# Shaping an antibody interface on a Gilliamella DUF551 protein

The target is a DUF551 domain-containing protein from Gilliamella, and the sequence used here may be one domain of it. Its site consists mostly of loops: an acidic loop that runs into a hydrophobic stretch, and a serine-bearing loop with exposed backbone. A helix borders the site.

Target sequence: MAKLNWRDASKELPAGADEDGLPVMCLTLLFYKGRPIFGKDWISSATKKWAHGDDTVKYWVYLSEIPLPEE

Starting antibody Fv: VH: EVQLVESGGGLVQPGGSLRLSCAASGYIDRIEFAHWVRQAPGKGLEWVGMIRLKKGTTRFNPNFKDRFTISADTSKNTAYLQMNSLRAEDTAVYYCATDDSTNYVVAYWGQGTLVTVSS VL: DIQMTQSPSSLSASVGDRVTITCKSSQSLFRILQNLTALAWYQQKPGKAPKLLIYWASTLQSGVPSRFSGSGSGTDFTLTISSLQPEDFATYYCQQLNRLPRTFGQGTKVEIK

In silico complex, binder last:
Amino acid sequence: MAKLNWRDASKELPAGADEDGLPVMCLTLLFYKGRPIFGKDWISSATKKWAHGDDTVKYWVYLSEIPLPEE
Amino acid sequence: EVQLVESGGGLVQPGGSLRLSCAASGYIDRIEFAHWVRQAPGKGLEWVGMIRLKKGTTRFNPNFKDRFTISADTSKNTAYLQMNSLRAEDTAVYYCATDDSTNYVVAYWGQGTLVTVSS
Amino acid sequence: DIQMTQSPSSLSASVGDRVTITCKSSQSLFRILQNLTALAWYQQKPGKAPKLLIYWASTLQSGVPSRFSGSGSGTDFTLTISSLQPEDFATYYCQQLNRLPRTFGQGTKVEIK
């Protein structure tokens, strides 16, 4: 049973791009009125903030850390 | 808006060396990558390589391995292409280009600088 | 290296025509780790630098007219100009971003008929 390594966005943010020059895609988690909301986003290097989200993202993991289903 | 100006092109003999510069201005905060792309007269586009500006790490087209080096001076907002052991087939317009600072797509291009390698 | 093959190499068209340019990659351009299709389209006019039209296969760059669209997935991609305008006579390039080195198609020249 895999446990995702949720990182606290207030303490740590990912690099915006990988060494191939593409965005580092993340699964994001925030809470709105106590309800979890999941998203997909990356960090803008210009603003040091999530490109589509806002400052309410609380937790994140690299999308690459999520195992794909086997066929 | 980012503005890019290439310089350093000119006429050079085969076997010679030349350093191209790409000076950036405007909204240059957080540009992550600078790219070099060349175009031989009447031909298509060829990616030469890129540099991640703040880390200095580079990626190259293998066709240019050991002959070209990409570097940057972030205090001057300038990227460089050092070209050594030049050959006639290196004759081209050399463009620099940079990503946008949010989506990392190559969106800003300079006007290009012509390098002519002539025996 | 991923080879990019454009079709046709050139075409002649009239103002108002629907123009379709295809681009085929030798390998899939889907990047699993980025969940993105790593393809861009550029327009280039004589004596000018390329201009980005489309990225991620189908996303229109800011400031590009909506008559331009991109489609496709995997290895087969299409740039469409829904109603050709006089300023659209240019050479068009696809570029793959999935593997290094980044590679361009050989170009498609769109000429006035």

All structures and outcomes here are predictions from a structural model, and none has been verified by measurement. Numbering is sequential along each chain, and residues without a heavy-chain or light-chain label belong to the target.

At the start, basic side chains of CDR-H2 meet Glu19 and Asp20, CDR-H3 lies along Trp42 to Ala46, and the light chain covers Leu22, Pro23 and Met25. Each trial mutates the incumbent, the best design so far, and is compared with it. Mutations carry forward only when the variant ranks better.

## The acidic loop and the serine loop

Trial 1 puts tyrosine in place of heavy-chain Phe33, lysine in place of heavy-chain Ser101 and methionine in place of light-chain Arg31. It ranks far worse. The tyrosine trades packing against Ala17 for hydrogen bonds to the backbone of Asp18 and Glu19. The lysine loses the serine's main-chain pairing with Ala46, while the methionine still touches Leu22. Either heavy-chain mutation could account for the loss.

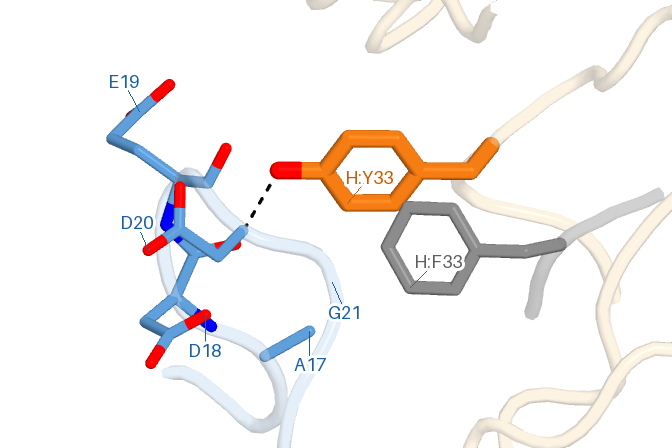
Tyrosine in place of heavy-chain Phe33 near Ala17 to Gly21, with the old side chain gray, the new one orange and target residues blue. Each close-up shows one of several predicted models, with close polar atoms joined by dashes; only those that persist from model to model count as bonds in the text.

Trial 2 introduces glycine in place of heavy-chain Tyr104, phenylalanine in place of light-chain Leu33 and alanine in place of light-chain Leu100. The predicted effect is strongly negative. The original tyrosine rests against Gly16, Ala17, Pro23, Trp42 and Ser45, and hydrogen bonds to the backbone of Ile43 and Ser45. The variant cannot be placed reliably, but removing this link between the loops is a plausible cause.

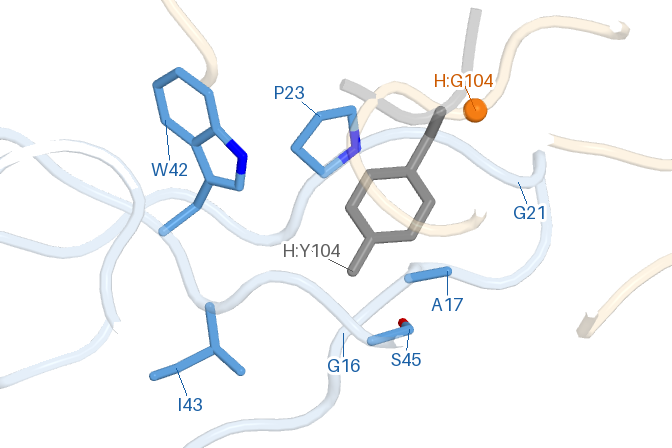
Glycine in place of heavy-chain Tyr104, with Ala17, Pro23, Ile43 and Ser45.

Trial 3 combines lysine in place of heavy-chain Ser101, phenylalanine in place of light-chain Leu33 and isoleucine in place of light-chain Leu100. It is predicted to bind much more weakly. The lysine touches Ser45 and Ala46 but lacks the serine's backbone hydrogen bonds. The phenylalanine meets Leu63 instead of Ser64, and the isoleucine only grazes Asp20. A long side chain may disturb the close approach of CDR-H3, although the lysine is not tested alone.

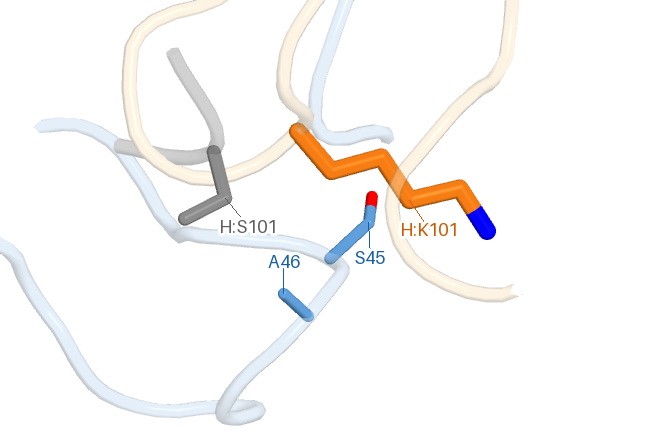
Lysine in place of heavy-chain Ser101, beside Ser45 and Ala46.

Trial 4, with serine in place of heavy-chain Phe33 and histidine in place of heavy-chain Arg52, ranks worse. The serine gives up the ring's contact with Ala17 and Gly21. The histidine keeps the hydrogen bond to the Ala17 backbone but loses the salt bridge to Glu19, as expected of a shorter, mostly neutral residue.

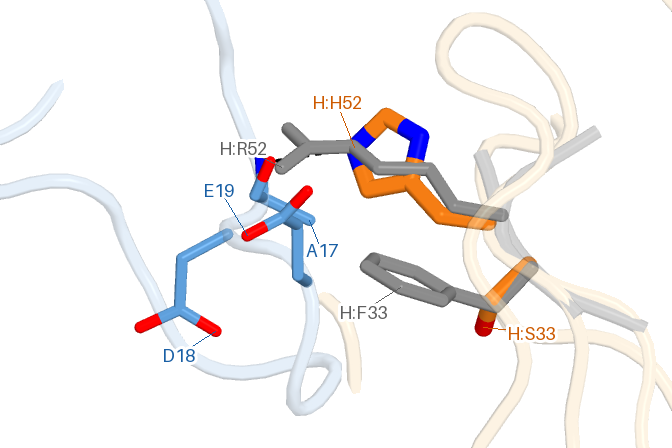
Histidine in place of heavy-chain Arg52 and serine in place of heavy-chain Phe33 near Ala17 to Glu19, with the old binder laid onto the new pose.

Trial 5 places tyrosine in place of light-chain Arg31 and proline in place of light-chain Leu100. The predicted effect is roughly neutral, so the starting design remains the incumbent. The tyrosine takes over the contact with Leu22 and the proline that with Asp20, suggesting that several shapes can supply this packing.

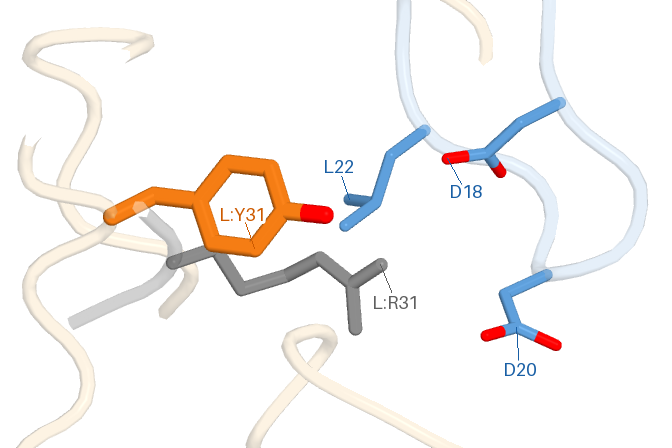
Tyrosine in place of light-chain Arg31, with Asp18, Asp20 and Leu22.

Trial 6 uses phenylalanine in place of heavy-chain Arg30, alanine in place of heavy-chain Tyr104 and phenylalanine in place of light-chain Gln34. It is expected to reduce affinity greatly. The heavy-chain phenylalanine meets Lys48 instead of Ser45 and Ala46, and the alanine reaches only Gly21. The light-chain ring exchanges a hydrogen bond to Asp18 for packing against Pro23, Val24, Met25 and Trp42. That added hydrophobic contact apparently cannot repay the losses.

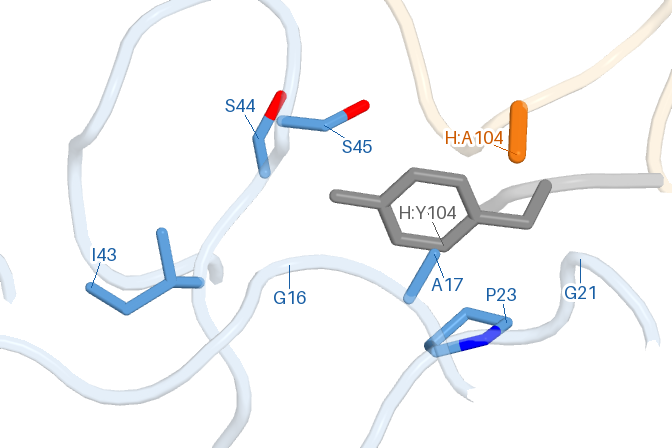
Alanine in place of heavy-chain Tyr104, with Gly21, Pro23, Ile43 and Ser45.

## The hydrophobic stretch and its neighbors

Trial 7 puts tyrosine in place of light-chain Leu33 and asparagine in place of light-chain Gln34. It ranks better and becomes the incumbent. The tyrosine covers Leu63 as well as Ser64. The asparagine keeps the hydrogen bond to Asp18 and adds another to the Pro23 backbone, while light-chain Asn35 gains contact with Met25. The broader ring and shorter amide may both improve the fit, but their contributions cannot be separated.

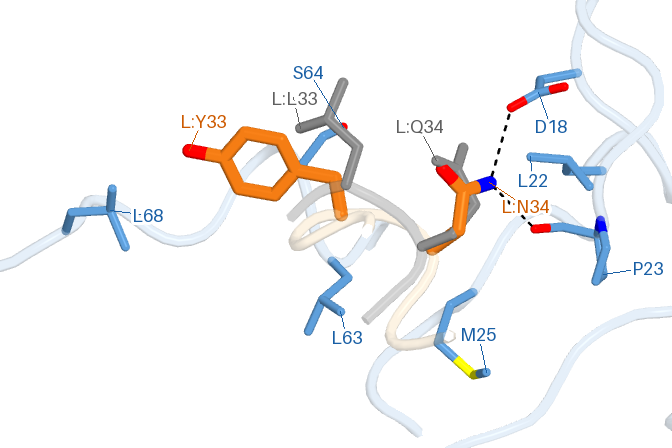
Tyrosine in place of light-chain Leu33 and asparagine in place of light-chain Gln34, with Asp18, Pro23, Leu63 and Ser64.

Trial 8 introduces threonine in place of heavy-chain Ile28, serine in place of heavy-chain Thr102 and alanine in place of light-chain Asn98. The predicted effect is negative. Of these positions, only heavy-chain 102 steadily touches the target. Serine there retains the backbone hydrogen bond to Trp42 but loses both packing and hydrogen bonding to Ser44. Threonine's methyl group may help orient its hydroxyl, though the other mutations could act indirectly.

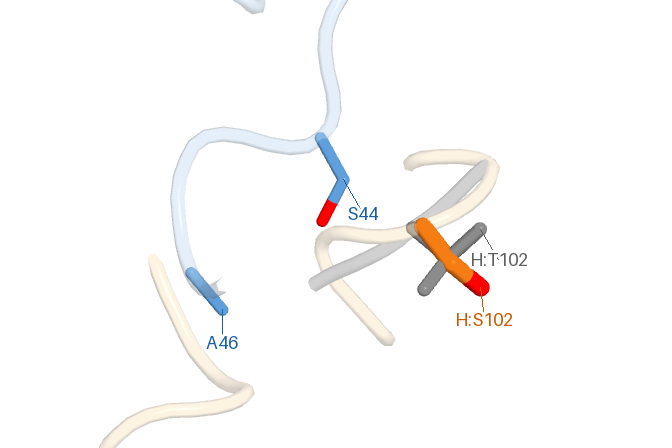
Serine in place of heavy-chain Thr102, beside Ser44 and Ala46.

Trial 9 combines isoleucine in place of light-chain Leu36, serine in place of light-chain Leu97 and lysine in place of light-chain Arg99. It is predicted to bind more tightly, and all three mutations carry forward. The isoleucine rests against Leu22, where the leucine met Pro23. Light-chain position 97 only brushes Leu22 before and after, and light-chain position 99 has no lasting contact. These small differences do not explain the gain.

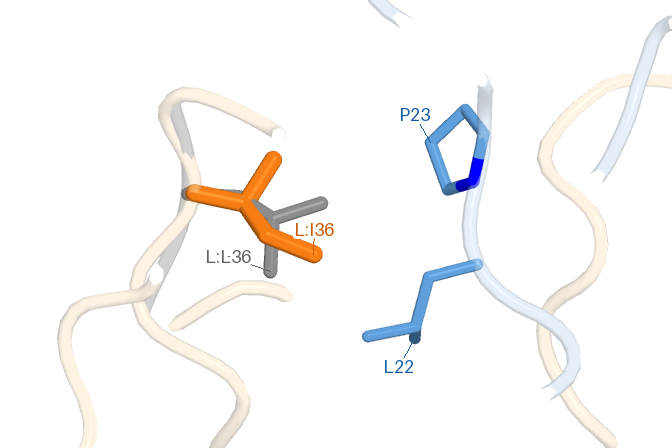
Isoleucine in place of light-chain Leu36, beside Leu22 and Pro23.

Trial 10, with aspartate in place of heavy-chain Ser101 and methionine in place of light-chain Asn34, ranks far worse. The aspartate hydrogen bonds to Ser45 through its backbone, but the main-chain pairing with Ser45 and Ala46 is gone. The methionine lies against Leu22, Pro23 and Met25 without the amide's bonds to Asp18 and Pro23. As in trial 6, extra packing seems a poor substitute for well-placed polar groups.

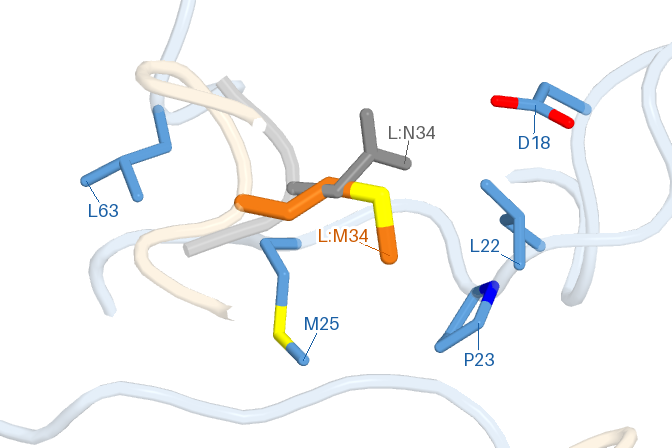
Methionine in place of light-chain Asn34, with Asp18, Leu22, Pro23 and Met25.

## The charged contacts and the rim

Trial 11 puts proline in place of heavy-chain Arg30, asparagine in place of heavy-chain Lys55 and glycine in place of heavy-chain Arg59. It is expected to reduce affinity. The proline scarcely reaches Ser45 and Lys48, and the arginine's backbone hydrogen bond to Ser45 disappears. The other mutations remove salt bridges to Glu19 and Asp20, so the cost may arise at either loop.

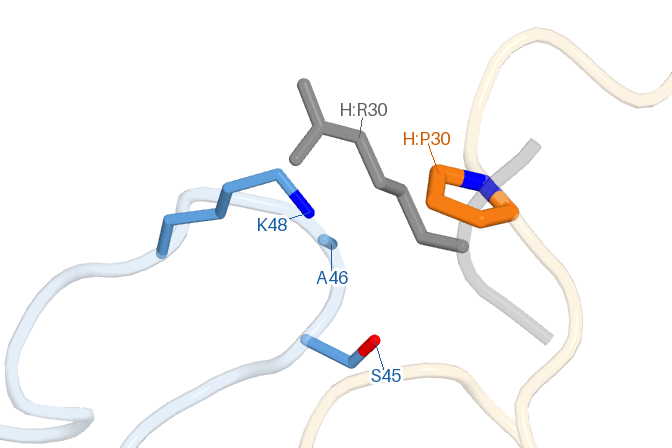
Proline in place of heavy-chain Arg30, with Ser45, Ala46 and Lys48.

Trial 12 uses threonine in place of heavy-chain Arg30, valine in place of light-chain Tyr33 and tryptophan in place of light-chain Asn35. It ranks about the same, and the incumbent stays. The threonine preserves the backbone bond to Ser45 and removes a positive charge near Lys48. The valine hardly reaches Ser64, and the tryptophan keeps Leu63 while exchanging Met25 and Lys40 for Leu68. Gains and losses may cancel, or each may be small.

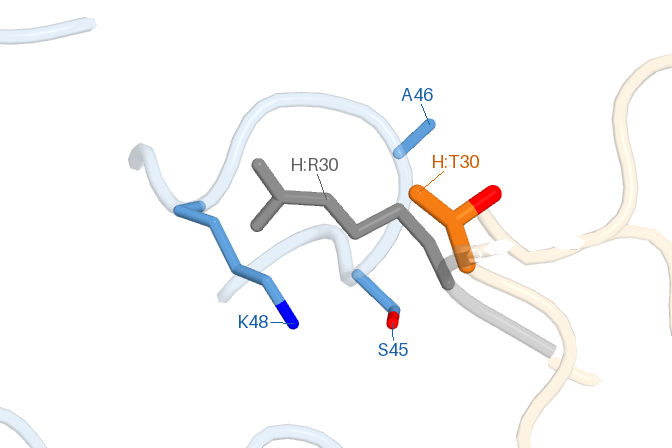
Threonine in place of heavy-chain Arg30, with Ser45, Ala46 and Lys48.

Trial 13 introduces methionine in place of heavy-chain Arg52, lysine in place of light-chain Arg31 and asparagine in place of light-chain Arg102. The predicted effect is strongly negative. In the incumbent, heavy-chain Arg52 pairs with Glu19, light-chain Arg31 now pairs with Asp18 and Asp20, and light-chain Arg102 hydrogen bonds to the Asp20 backbone. The variant's placement is too uncertain for contacts to be read, but it probably suffers from offering the acidic loop less charge and fewer hydrogen bond donors.

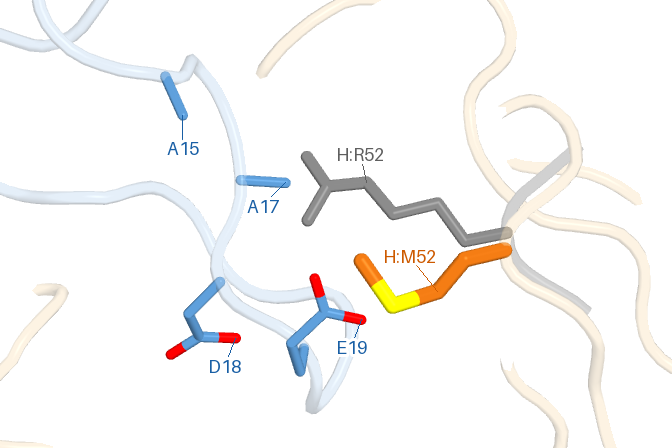
Methionine in place of heavy-chain Arg52 near Ala17 to Glu19, with the variant laid onto the earlier design's pose.

## Between the loops and along the helix

Trial 14 combines histidine in place of heavy-chain Tyr104, isoleucine in place of light-chain Tyr33 and valine in place of light-chain Asn34. It ranks far worse. No dependable pose emerges, so any explanation rests on the old contacts. Histidine may be too short to bridge the loops as tyrosine does, and valine has no amide to offer Asp18 or Pro23.

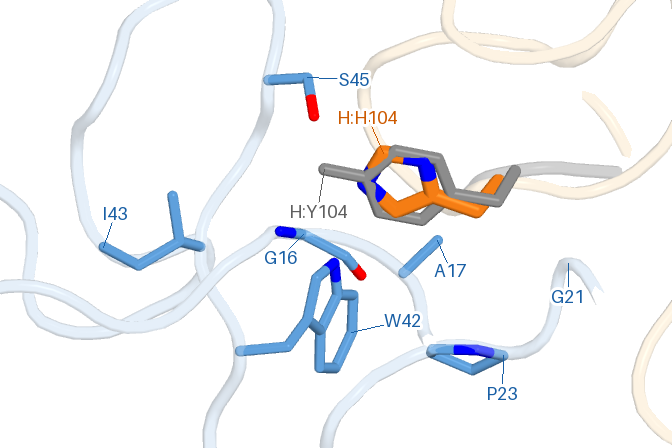
Histidine in place of heavy-chain Tyr104, with Gly16, Pro23, Ile43 and Ser45.

Trial 15, with tryptophan in place of heavy-chain Tyr104 and arginine in place of light-chain Tyr33, is predicted to bind much more weakly. The tryptophan keeps the tyrosine's packing and its bond to Ile43, but bonds to the backbone of Gly16 instead of Ser45. Heavy-chain Arg30, Glu32 and Ser101 each lose an interaction with Ser45, suggesting that the larger ring unsettles its neighbors. The new arginine only skims Ser64 and may share the blame.

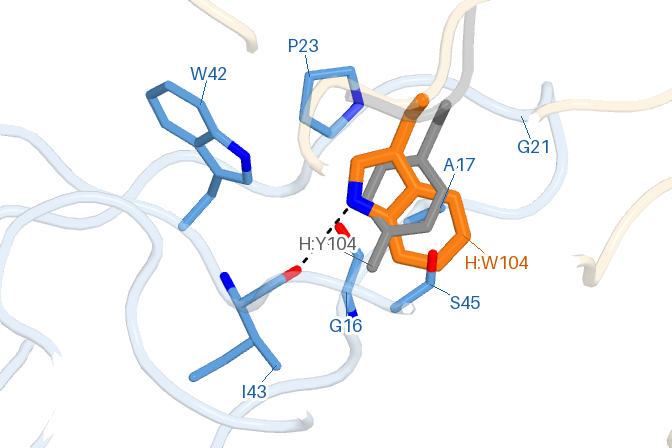
Tryptophan in place of heavy-chain Tyr104, with Gly16, Pro23, Ile43 and Ser45.

Trial 16 puts leucine in place of heavy-chain Tyr104 and tyrosine in place of light-chain Ile32. It is expected to reduce affinity sharply. The new tyrosine keeps the isoleucine's contact with Leu68. The leucine sits against Ala17, Gly21, Leu22 and Pro23, but the hydrogen bonds to Ile43 and Ser45 vanish. That lost link to the serine loop is the likelier cause.

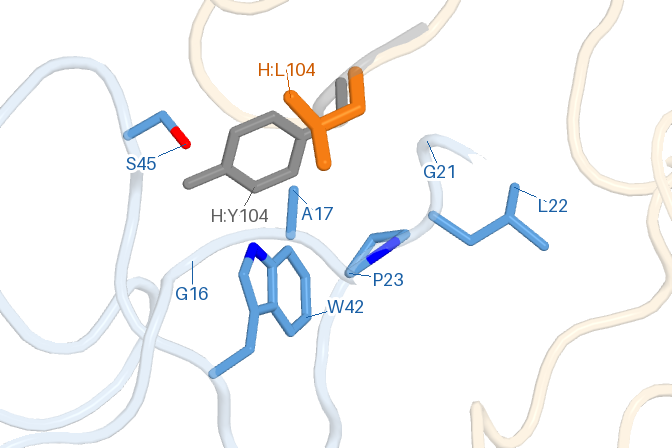
Leucine in place of heavy-chain Tyr104, with Ala17, Gly21, Leu22 and Pro23.

Trial 17 uses asparagine in place of heavy-chain Arg52 and glycine in place of light-chain Tyr33. It ranks far worse. The asparagine retains neither the Ala17 hydrogen bond nor the Glu19 salt bridge. The glycine leaves only faint contacts around Ser64, and heavy-chain Arg30 loses its hold on Ser45 and Ala46. The result fits the other losses seen when heavy-chain Arg52 is replaced, although glycine may also loosen CDR-L1.

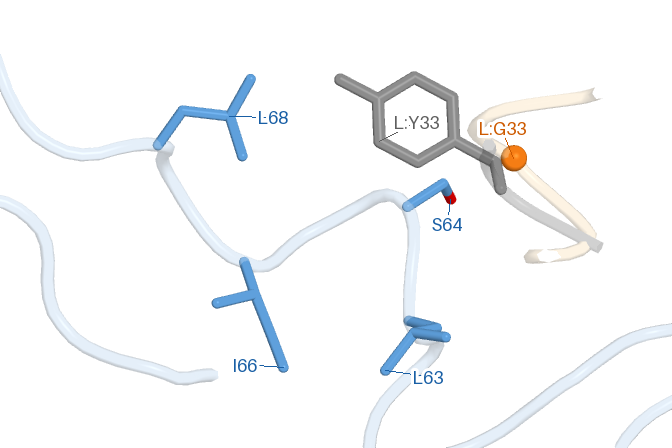
Glycine in place of light-chain Tyr33, with Leu63, Ser64, Ile66 and Leu68.

## The whole interface

The best design is that of trial 9, which ranks far better than the start and has a confidently predicted interface. It carries light-chain Tyr33 and Asn34 from trial 7, together with light-chain Ile36, Ser97 and Lys99. The heavy chain is unchanged.

Final design: VH: EVQLVESGGGLVQPGGSLRLSCAASGYIDRIEFAHWVRQAPGKGLEWVGMIRLKKGTTRFNPNFKDRFTISADTSKNTAYLQMNSLRAEDTAVYYCATDDSTNYVVAYWGQGTLVTVSS VL: DIQMTQSPSSLSASVGDRVTITCKSSQSLFRIYNNITALAWYQQKPGKAPKLLIYWASTLQSGVPSRFSGSGSGTDFTLTISSLQPEDFATYYCQQSNKLPRTFGQGTKVEIK

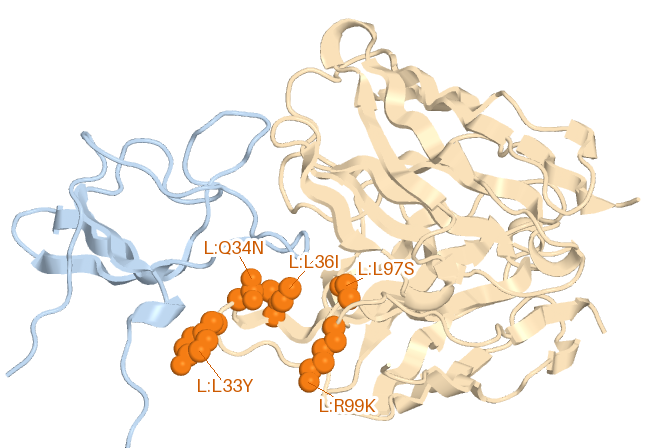
The final complex, with the target pale blue, the binder pale orange and side chains that differ from the start as orange spheres.

Because every trial changes several residues, the preferences of single positions are inferences. The predictions favor tyrosine at heavy-chain 104, where it packs between the loops and hydrogen bonds to their exposed backbone at Ile43 and Ser45. Every variant replacing it ranks far worse. Beside it, they favor the small hydroxyl residues heavy-chain Ser101 and Thr102, and disfavor variants with lysine or aspartate at heavy-chain 101.

At the acidic loop, the predictions favor long basic side chains, especially heavy-chain Arg52, supported by heavy-chain Lys55 and Arg59 and light-chain Arg102. Heavy-chain Phe33 supplies nonpolar packing there.

In CDR-L1, they favor a short amide at light-chain 34, accompanied by tyrosine at light-chain 33 and isoleucine at light-chain 36. Light-chain positions 31, 35 and 100 allow some variation, as does heavy-chain 30 when its backbone bond to Ser45 survives. The changes they disfavor are stripping positive charge from around Glu19 and Asp20, disturbing the backbone pairing at Ser45 and Ala46, and trading hydrogen bonds for hydrophobic bulk.